The target is a glutaredoxin family protein from Nitrospinota.

Target sequence: MPITLEILTKKDCCLCDDAKIIIDRVLQDYDARLIITDIESDNDLFEQYKEKIPVLKINEAEHFVFKVHEITLRKKLDKILRQEK

Starting nanobody, numbered sequentially along the chain: EVQLVESGGGLVQPGGSLRLSCAASGRIFNVARLGWYRQAPGKGRELVAGINVRRGSIGYADSVKGRFTISRDNAKNTLYLQMNSLRPEDTAVYYCAFILEEREGVALIIWYYWGQGTLVTVSS

Computed backbone of the complex, before any changes:
Amino acid sequence: MPITLEILTKKDCCLCDDAKIIIDRVLQDYDARLIITDIESDNDLFEQYKEKIPVLKINEAEHFVFKVHEITLRKKLDKILRQEK
Amino acid sequence: EVQLVESGGGLVQPGGSLRLSCAASGRIFNVARLGWYRQAPGKGRELVAGINVRRGSIGYADSVKGRFTISRDNAKNTLYLQMNSLRPEDTAVYYCAFILEEREGVALIIWYYWGQGTLVTVSS
Repeated sequence: MPITLEILTKKDCCLCDDAKIIIDRVLQDYDARLIITDIESDNDLFEQYKEKIPVLKINEAEHFVFKVHEITLRKKLDKILRQEK
Repeated sequence: EVQLVESGGGLVQPGGSLRLSCAASGRIFNVARLGWYRQAPGKGRELVAGINVRRGSIGYADSVKGRFTISRDNAKNTLYLQMNSLRPEDTAVYYCAFILEEREGVALIIWYYWGQGTLVTVSS
């Protein structure tokens, strides 16, 4: 099963754009899928996350809020791959 | 699910040519980006040549421009890399990648698929 990442975002979000760049760069080294979810498309998501974006979830768990750190993300993904072996 | 299988690597003398192939199988839909990457011993993986299907553009790393040509056969779901005028510094494991996109409701899902790699050695 490939690693699933989900980024919770909205339009006109500079931090979200920065995070997407880092995530795309990292995922080019992994078998993974990335779900890009617009919180403005769902009222419950908007109320839950409107002051807490971007959020990066890995396998449904929140791992980053506001900023994604490339080295830390790679370590987390490498750890997940070791445990799934 | 998508599976990628590279072939065409091997040992070749400087100045020689090789053609790499990447056959994709499975449920292949909405291909957004395709590319060849390489990883030399002790170095990170680098993009060599890529096709952006959405923009209809092709890009090459400066180190291979004019020597390598990326191409695609949509009917066969196969990506190619023609490598000419090979140099010792081109020695690496070459990987293909297919990046697919699908929409599920309002969410965009990006799938990153990789092949297992094929070794290219350029040595006299």

All structures and binding effects described here are computed predictions, not measurements.

With V106I and Y112F, both in the nanobody's CDR3, predicted binding goes down. In the parent, V106 rests on target S41, while Y112 hydrogen-bonds to target D24 and lies against L27, Q28 and A32. The variant cannot be placed reliably, so we cannot tell which substitution is responsible.

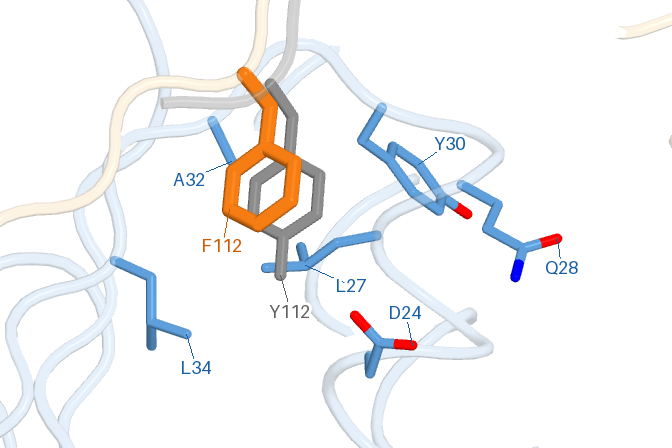
Y112F near target D24, L27 and Q28, with the old side chain gray, the new one orange and target residues blue. Each close-up shows one of several predicted models, with close polar atoms joined by dashes; the description keeps to bonds found in a majority of the models.

In this model, R33L and L108W appear to leave the nanobody worse at binding. Its own R33, in CDR1, forms a salt bridge with target D24, and L108 in CDR3 sits against target I36. Lost charge or added bulk could be the trouble, but there is no trustworthy complex to inspect.

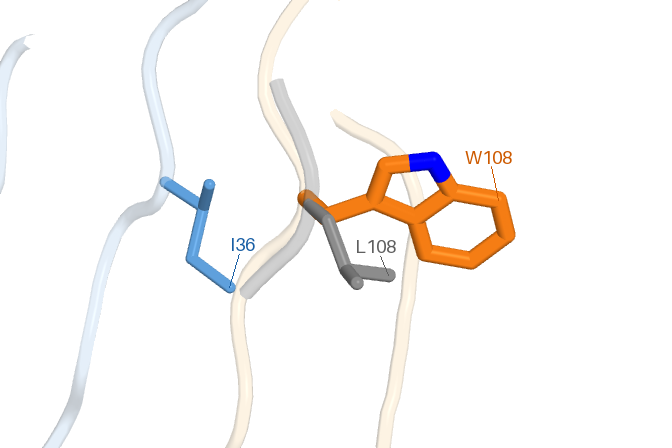
L108W beside target I36.

The variant carrying W111D and Y112F is predicted to bind far more strongly than the parent. W111 only leans on target R33, whereas aspartate adds a salt bridge to it. F112, lacking the hydroxyl, gives up target D24 and settles against the hydrophobic L27 and L34, keeping its backbone hydrogen bond to A32. The CDR1 bridge to D24 also disappears. Charge pairing and better nonpolar packing plausibly both contribute, and this variant becomes the parent.

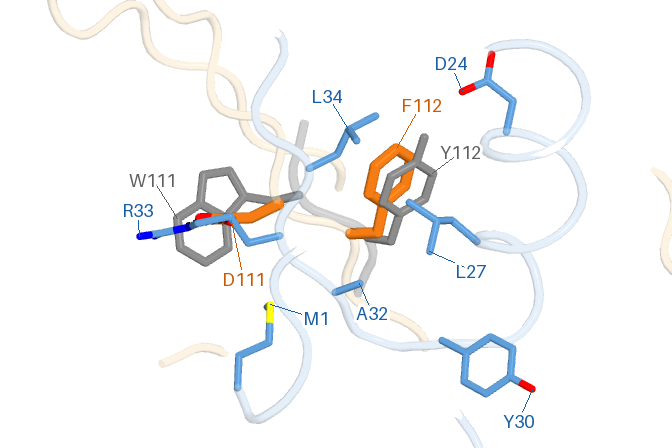
W111D and Y112F among target L27, A32, R33 and L34.

With D111W and Y113H, computed binding falls sharply, and no reliable pose emerges. The first removes the acidic partner of target R33; the second replaces a tyrosine touching target M1. Both variants that combine W111 with F112 have lost their pose, suggesting that the aspartate matters, though neither isolates it.

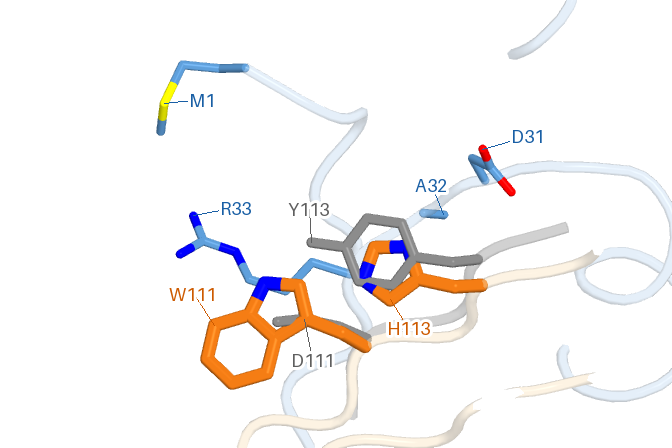
D111W and Y113H near target M1 and R33.

A107R appears to make the modelled nanobody a better binder. Alanine only grazes the target strand from I35 to T37. Arginine lays its long aliphatic stem over I35 and T37 and reaches target E6 with a salt bridge, which probably explains the gain. It is carried forward.

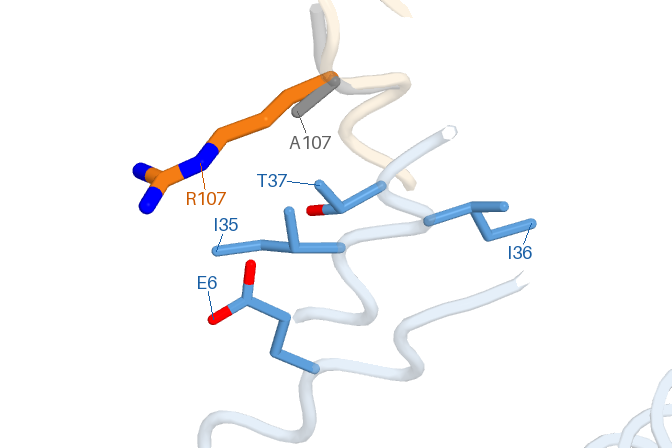
A107R with target E6, I35 and T37.

The V106R and I110Y variant is expected to bind much more weakly than the parent. R106 still touches target S41 but loses valine's backbone hydrogen bond to D38. Y110 keeps its backbone bond to target L34 but no longer packs against that side chain, and the nanobody's L108 comes away from target I36. The larger residues seem to unsettle the pairing between CDR3 and the target strand.

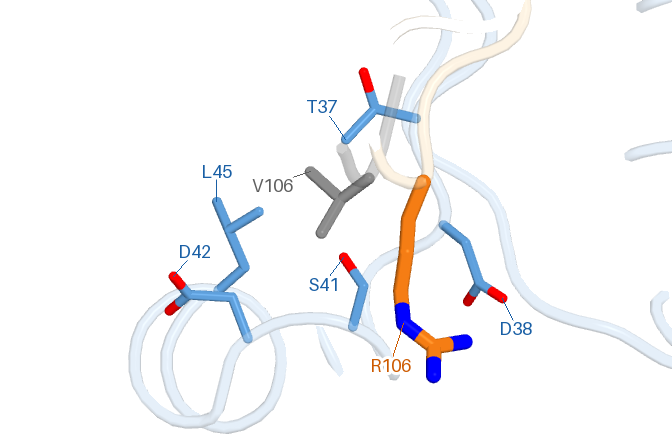
V106R near target D38 and S41.

For V106F with R107P, predicted binding drops steeply. The parent uses these positions to hold target D38, S41 and E6. Proline cannot form the E6 salt bridge and constrains the backbone, while phenylalanine adds bulk, but without a credible pose these remain guesses.

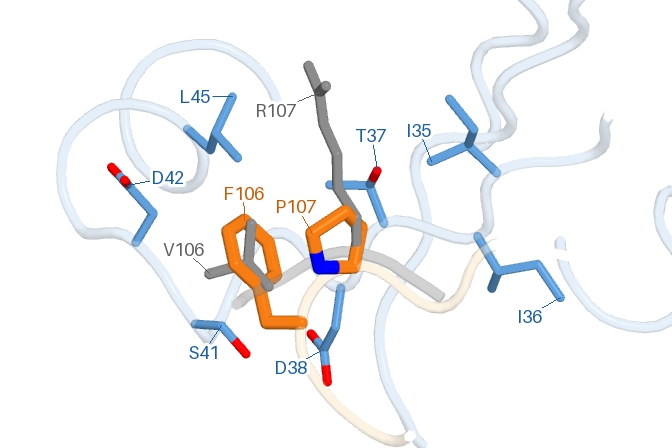
V106F and R107P along target I35 to S41.

In the model, L108Y and F112Y leave the nanobody much worse at binding. Y108 makes the same contacts with target I36 as leucine does. Y112 regains the hydrogen bond to target D24 but leaves L34, and the CDR1 bridge to D24 returns. Meanwhile the nanobody's framework R45 loses target Q28 and D29. This resembles the starting arrangement, so engaging D24 may come at the expense of a better fit.

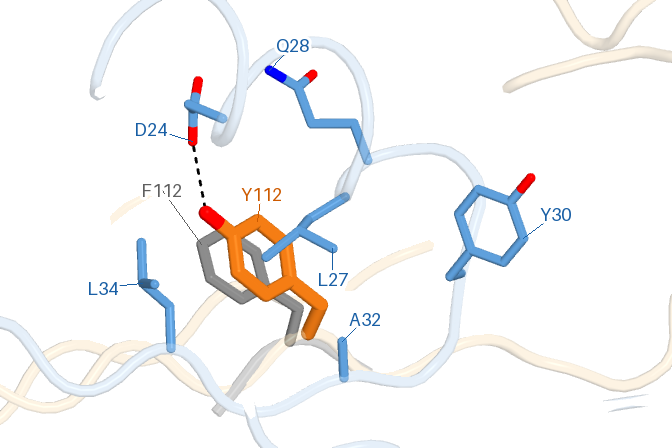
F112Y among target D24, L27, Q28 and L34.

The R107P and F112L variant is computed to bind less strongly than the parent. Proline still covers target I35 and T37 but offers E6 nothing. L112 keeps its backbone bond to target A32 yet loses L27 and L34, and the nanobody's I110 also stops packing on L34. Either the polar or the hydrophobic loss could account for the decline.

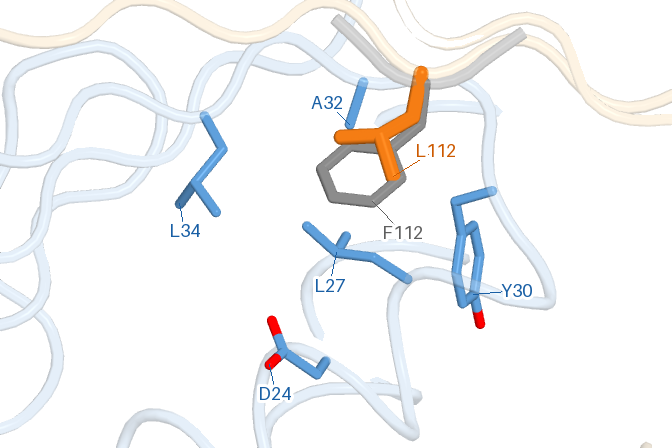
F112L near target L27, A32 and L34.

With R107Q alone, predicted binding stays about level. Glutamine packs over target I35 and T37 as arginine does, replacing the salt bridge with hydrogen bonds to E6 and T37. A long polar side chain seems sufficient here, even uncharged. The parent keeps R107.

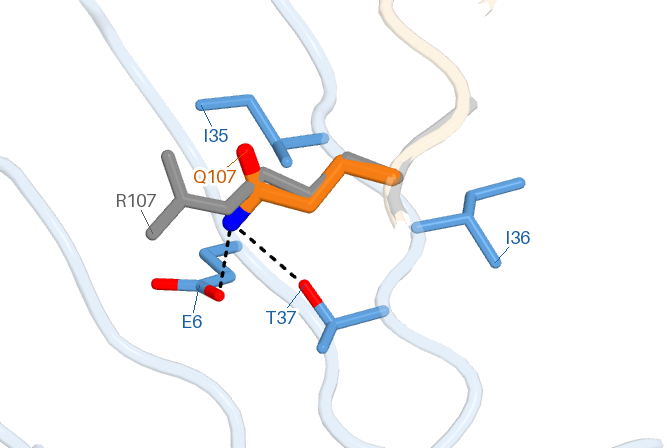
R107Q with target E6, I35 and T37.

V106K and F112L appear to leave the modelled nanobody no better or worse at binding. Lysine preserves the backbone bond to target D38, trades S41 for T37 and L45, and forms a salt bridge with D42. L112 holds target L27 but not L34. Both may be neutral, or a gain may offset a loss; neither is kept.

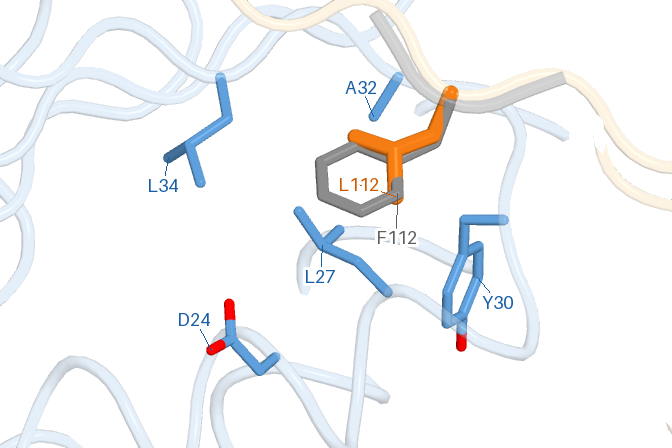
F112L beside target L27 and L34.

The L108F and Y113L variant is predicted to bind far less strongly than the parent. F108 retains leucine's packing and backbone bond with target I36, while L113 loses tyrosine's contact with target M1 and merely brushes D31. These modest changes do not explain so large a drop, although every variant with an aromatic residue at 108 has fared poorly.

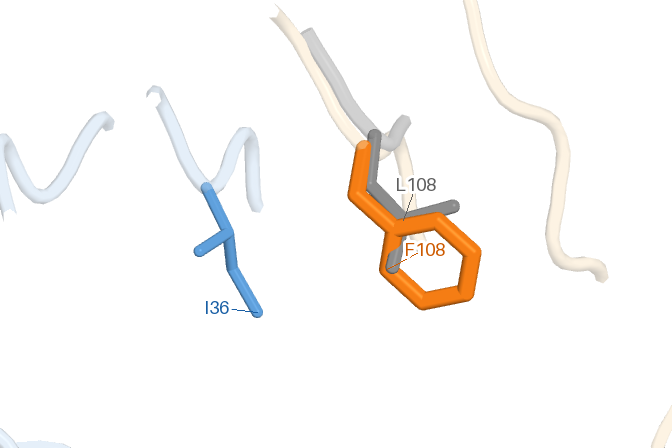
L108F against target I36.

With E104R and V106I, computed binding goes up. I106 keeps valine's contacts with target D38 and S41 and extends its packing to T37, a plausible benefit. E104 has no persistent partner, and R104 lands near target R33, a like charge that should if anything repel it. The contacts offer no reason to credit the arginine, but the effects cannot be separated, and both substitutions enter the parent.

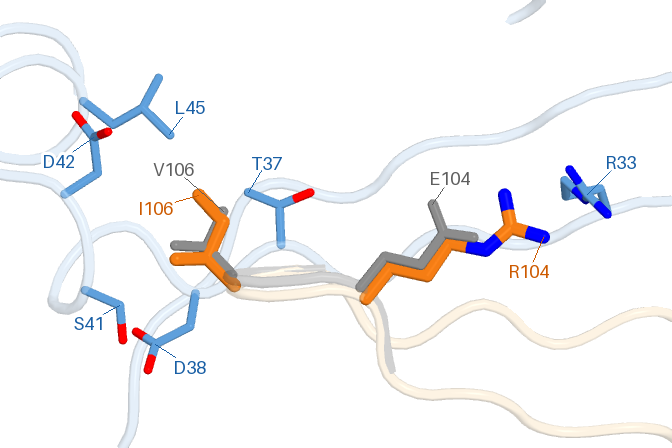
E104R and V106I with target R33, T37, D38 and S41.

In this model, I110V alone leaves the nanobody much worse at binding. Isoleucine spans target L34 and I36; valine, shorter by one carbon, keeps L34 but no longer reaches I36. Elsewhere, the nanobody's F112 loses target L34, R45 loses D29, and framework W114 loses its bond to the L27 backbone, while the CDR1 bridge to D24 reappears. I110 apparently seats much of the interface.

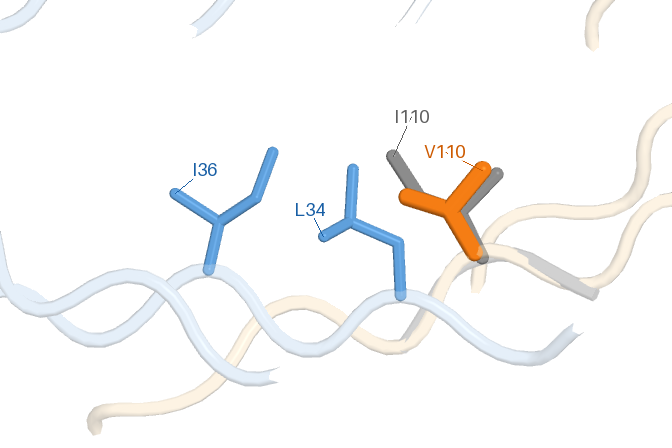
I110V between target L34 and I36.

The I106V and R107L variant is expected to bind far more weakly than the parent. Valine retains target S41 but loses T37 and the backbone bond to D38. Leucine covers target I35 and T37 but cannot bond to E6. Set beside glutamine's result, this suggests that 107 needs a polar tip, though the change at 106 may share the blame.

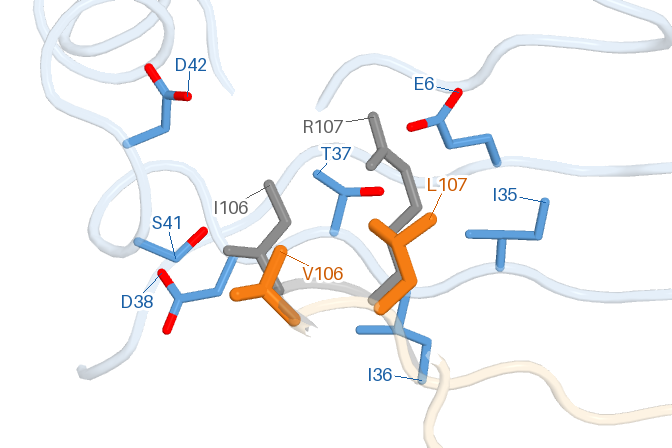
I106V and R107L with target E6, T37, D38 and S41.

With L108S, predicted binding falls a long way. Serine keeps the backbone bond to target I36 but loses leucine's packing against it. The nanobody's F112 and W114 also lose their respective contacts with target L34 and L27, and a new hydrogen bond from R107 to target T37 does not compensate. Backbone pairing apparently needs hydrophobic support here.

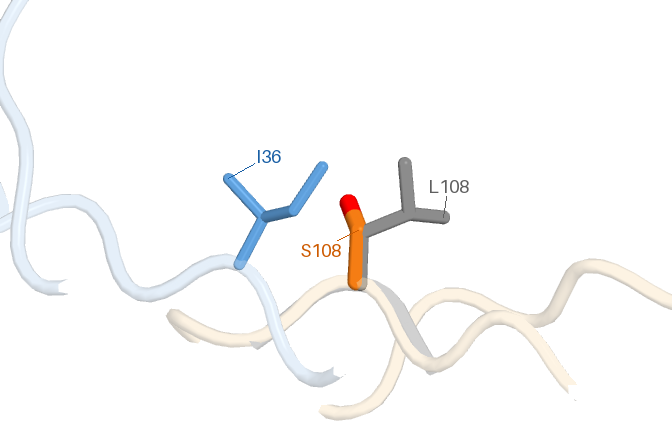
L108S beside target I36.

F112I appears to leave modelled binding essentially unchanged. Isoleucine keeps target L27 and the backbone bond to A32, giving up L34 at no evident cost. An aromatic ring therefore seems dispensable. The parent retains F112.

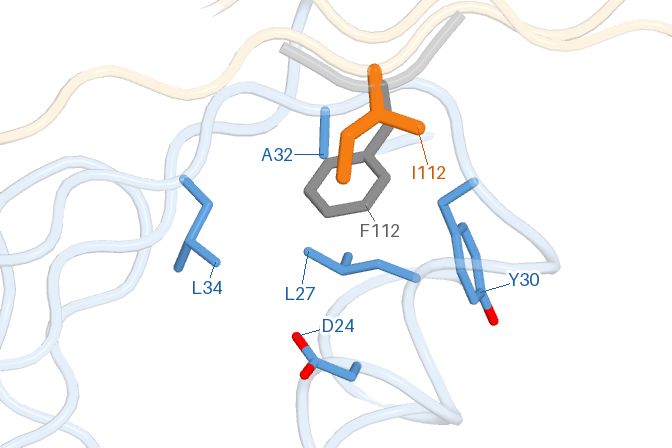
F112I near target L27, A32 and L34.

The best design carries E104R, V106I, A107R, W111D and Y112F. It is predicted to bind far better than the starting nanobody, with a confidently modelled interface.

Final sequence: EVQLVESGGGLVQPGGSLRLSCAASGRIFNVARLGWYRQAPGKGRELVAGINVRRGSIGYADSVKGRFTISRDNAKNTLYLQMNSLRPEDTAVYYCAFILEERRGIRLIIDFYWGQGTLVTVSS

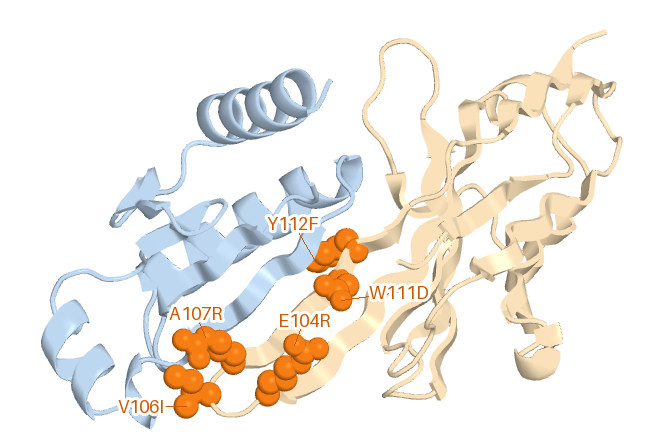
The final complex, with the target pale blue, the nanobody pale orange and side chains that differ from the start as orange spheres.

The predictions favor a CDR3 that pairs with the target like an extra strand, with nanobody positions 106, 108, 110 and 112 hydrogen-bonded through their backbones to target D38, I36, L34 and A32. Hydrophobic side chains of the right size support that pairing: leucine at 108 on target I36, isoleucine at 110 across L34 and I36, and phenylalanine or isoleucine at 112 on L27. Isoleucine suits 106, although lysine may be tolerated.

The intervening positions do best with polar partners for the target's charges: arginine or glutamine at 107 for E6, and aspartate at 111 for R33. The nanobody's framework R45 and W114 hold the target's L27 to D31 stretch.

The predictions argue against shrinking 108 or 110 and, less firmly because the substitutions came in pairs, against aromatics at those positions, nonpolar residues at 107 or replacing Y113. Contacts with target D24 seem not worth pursuing, since they recur in designs predicted to bind more weakly.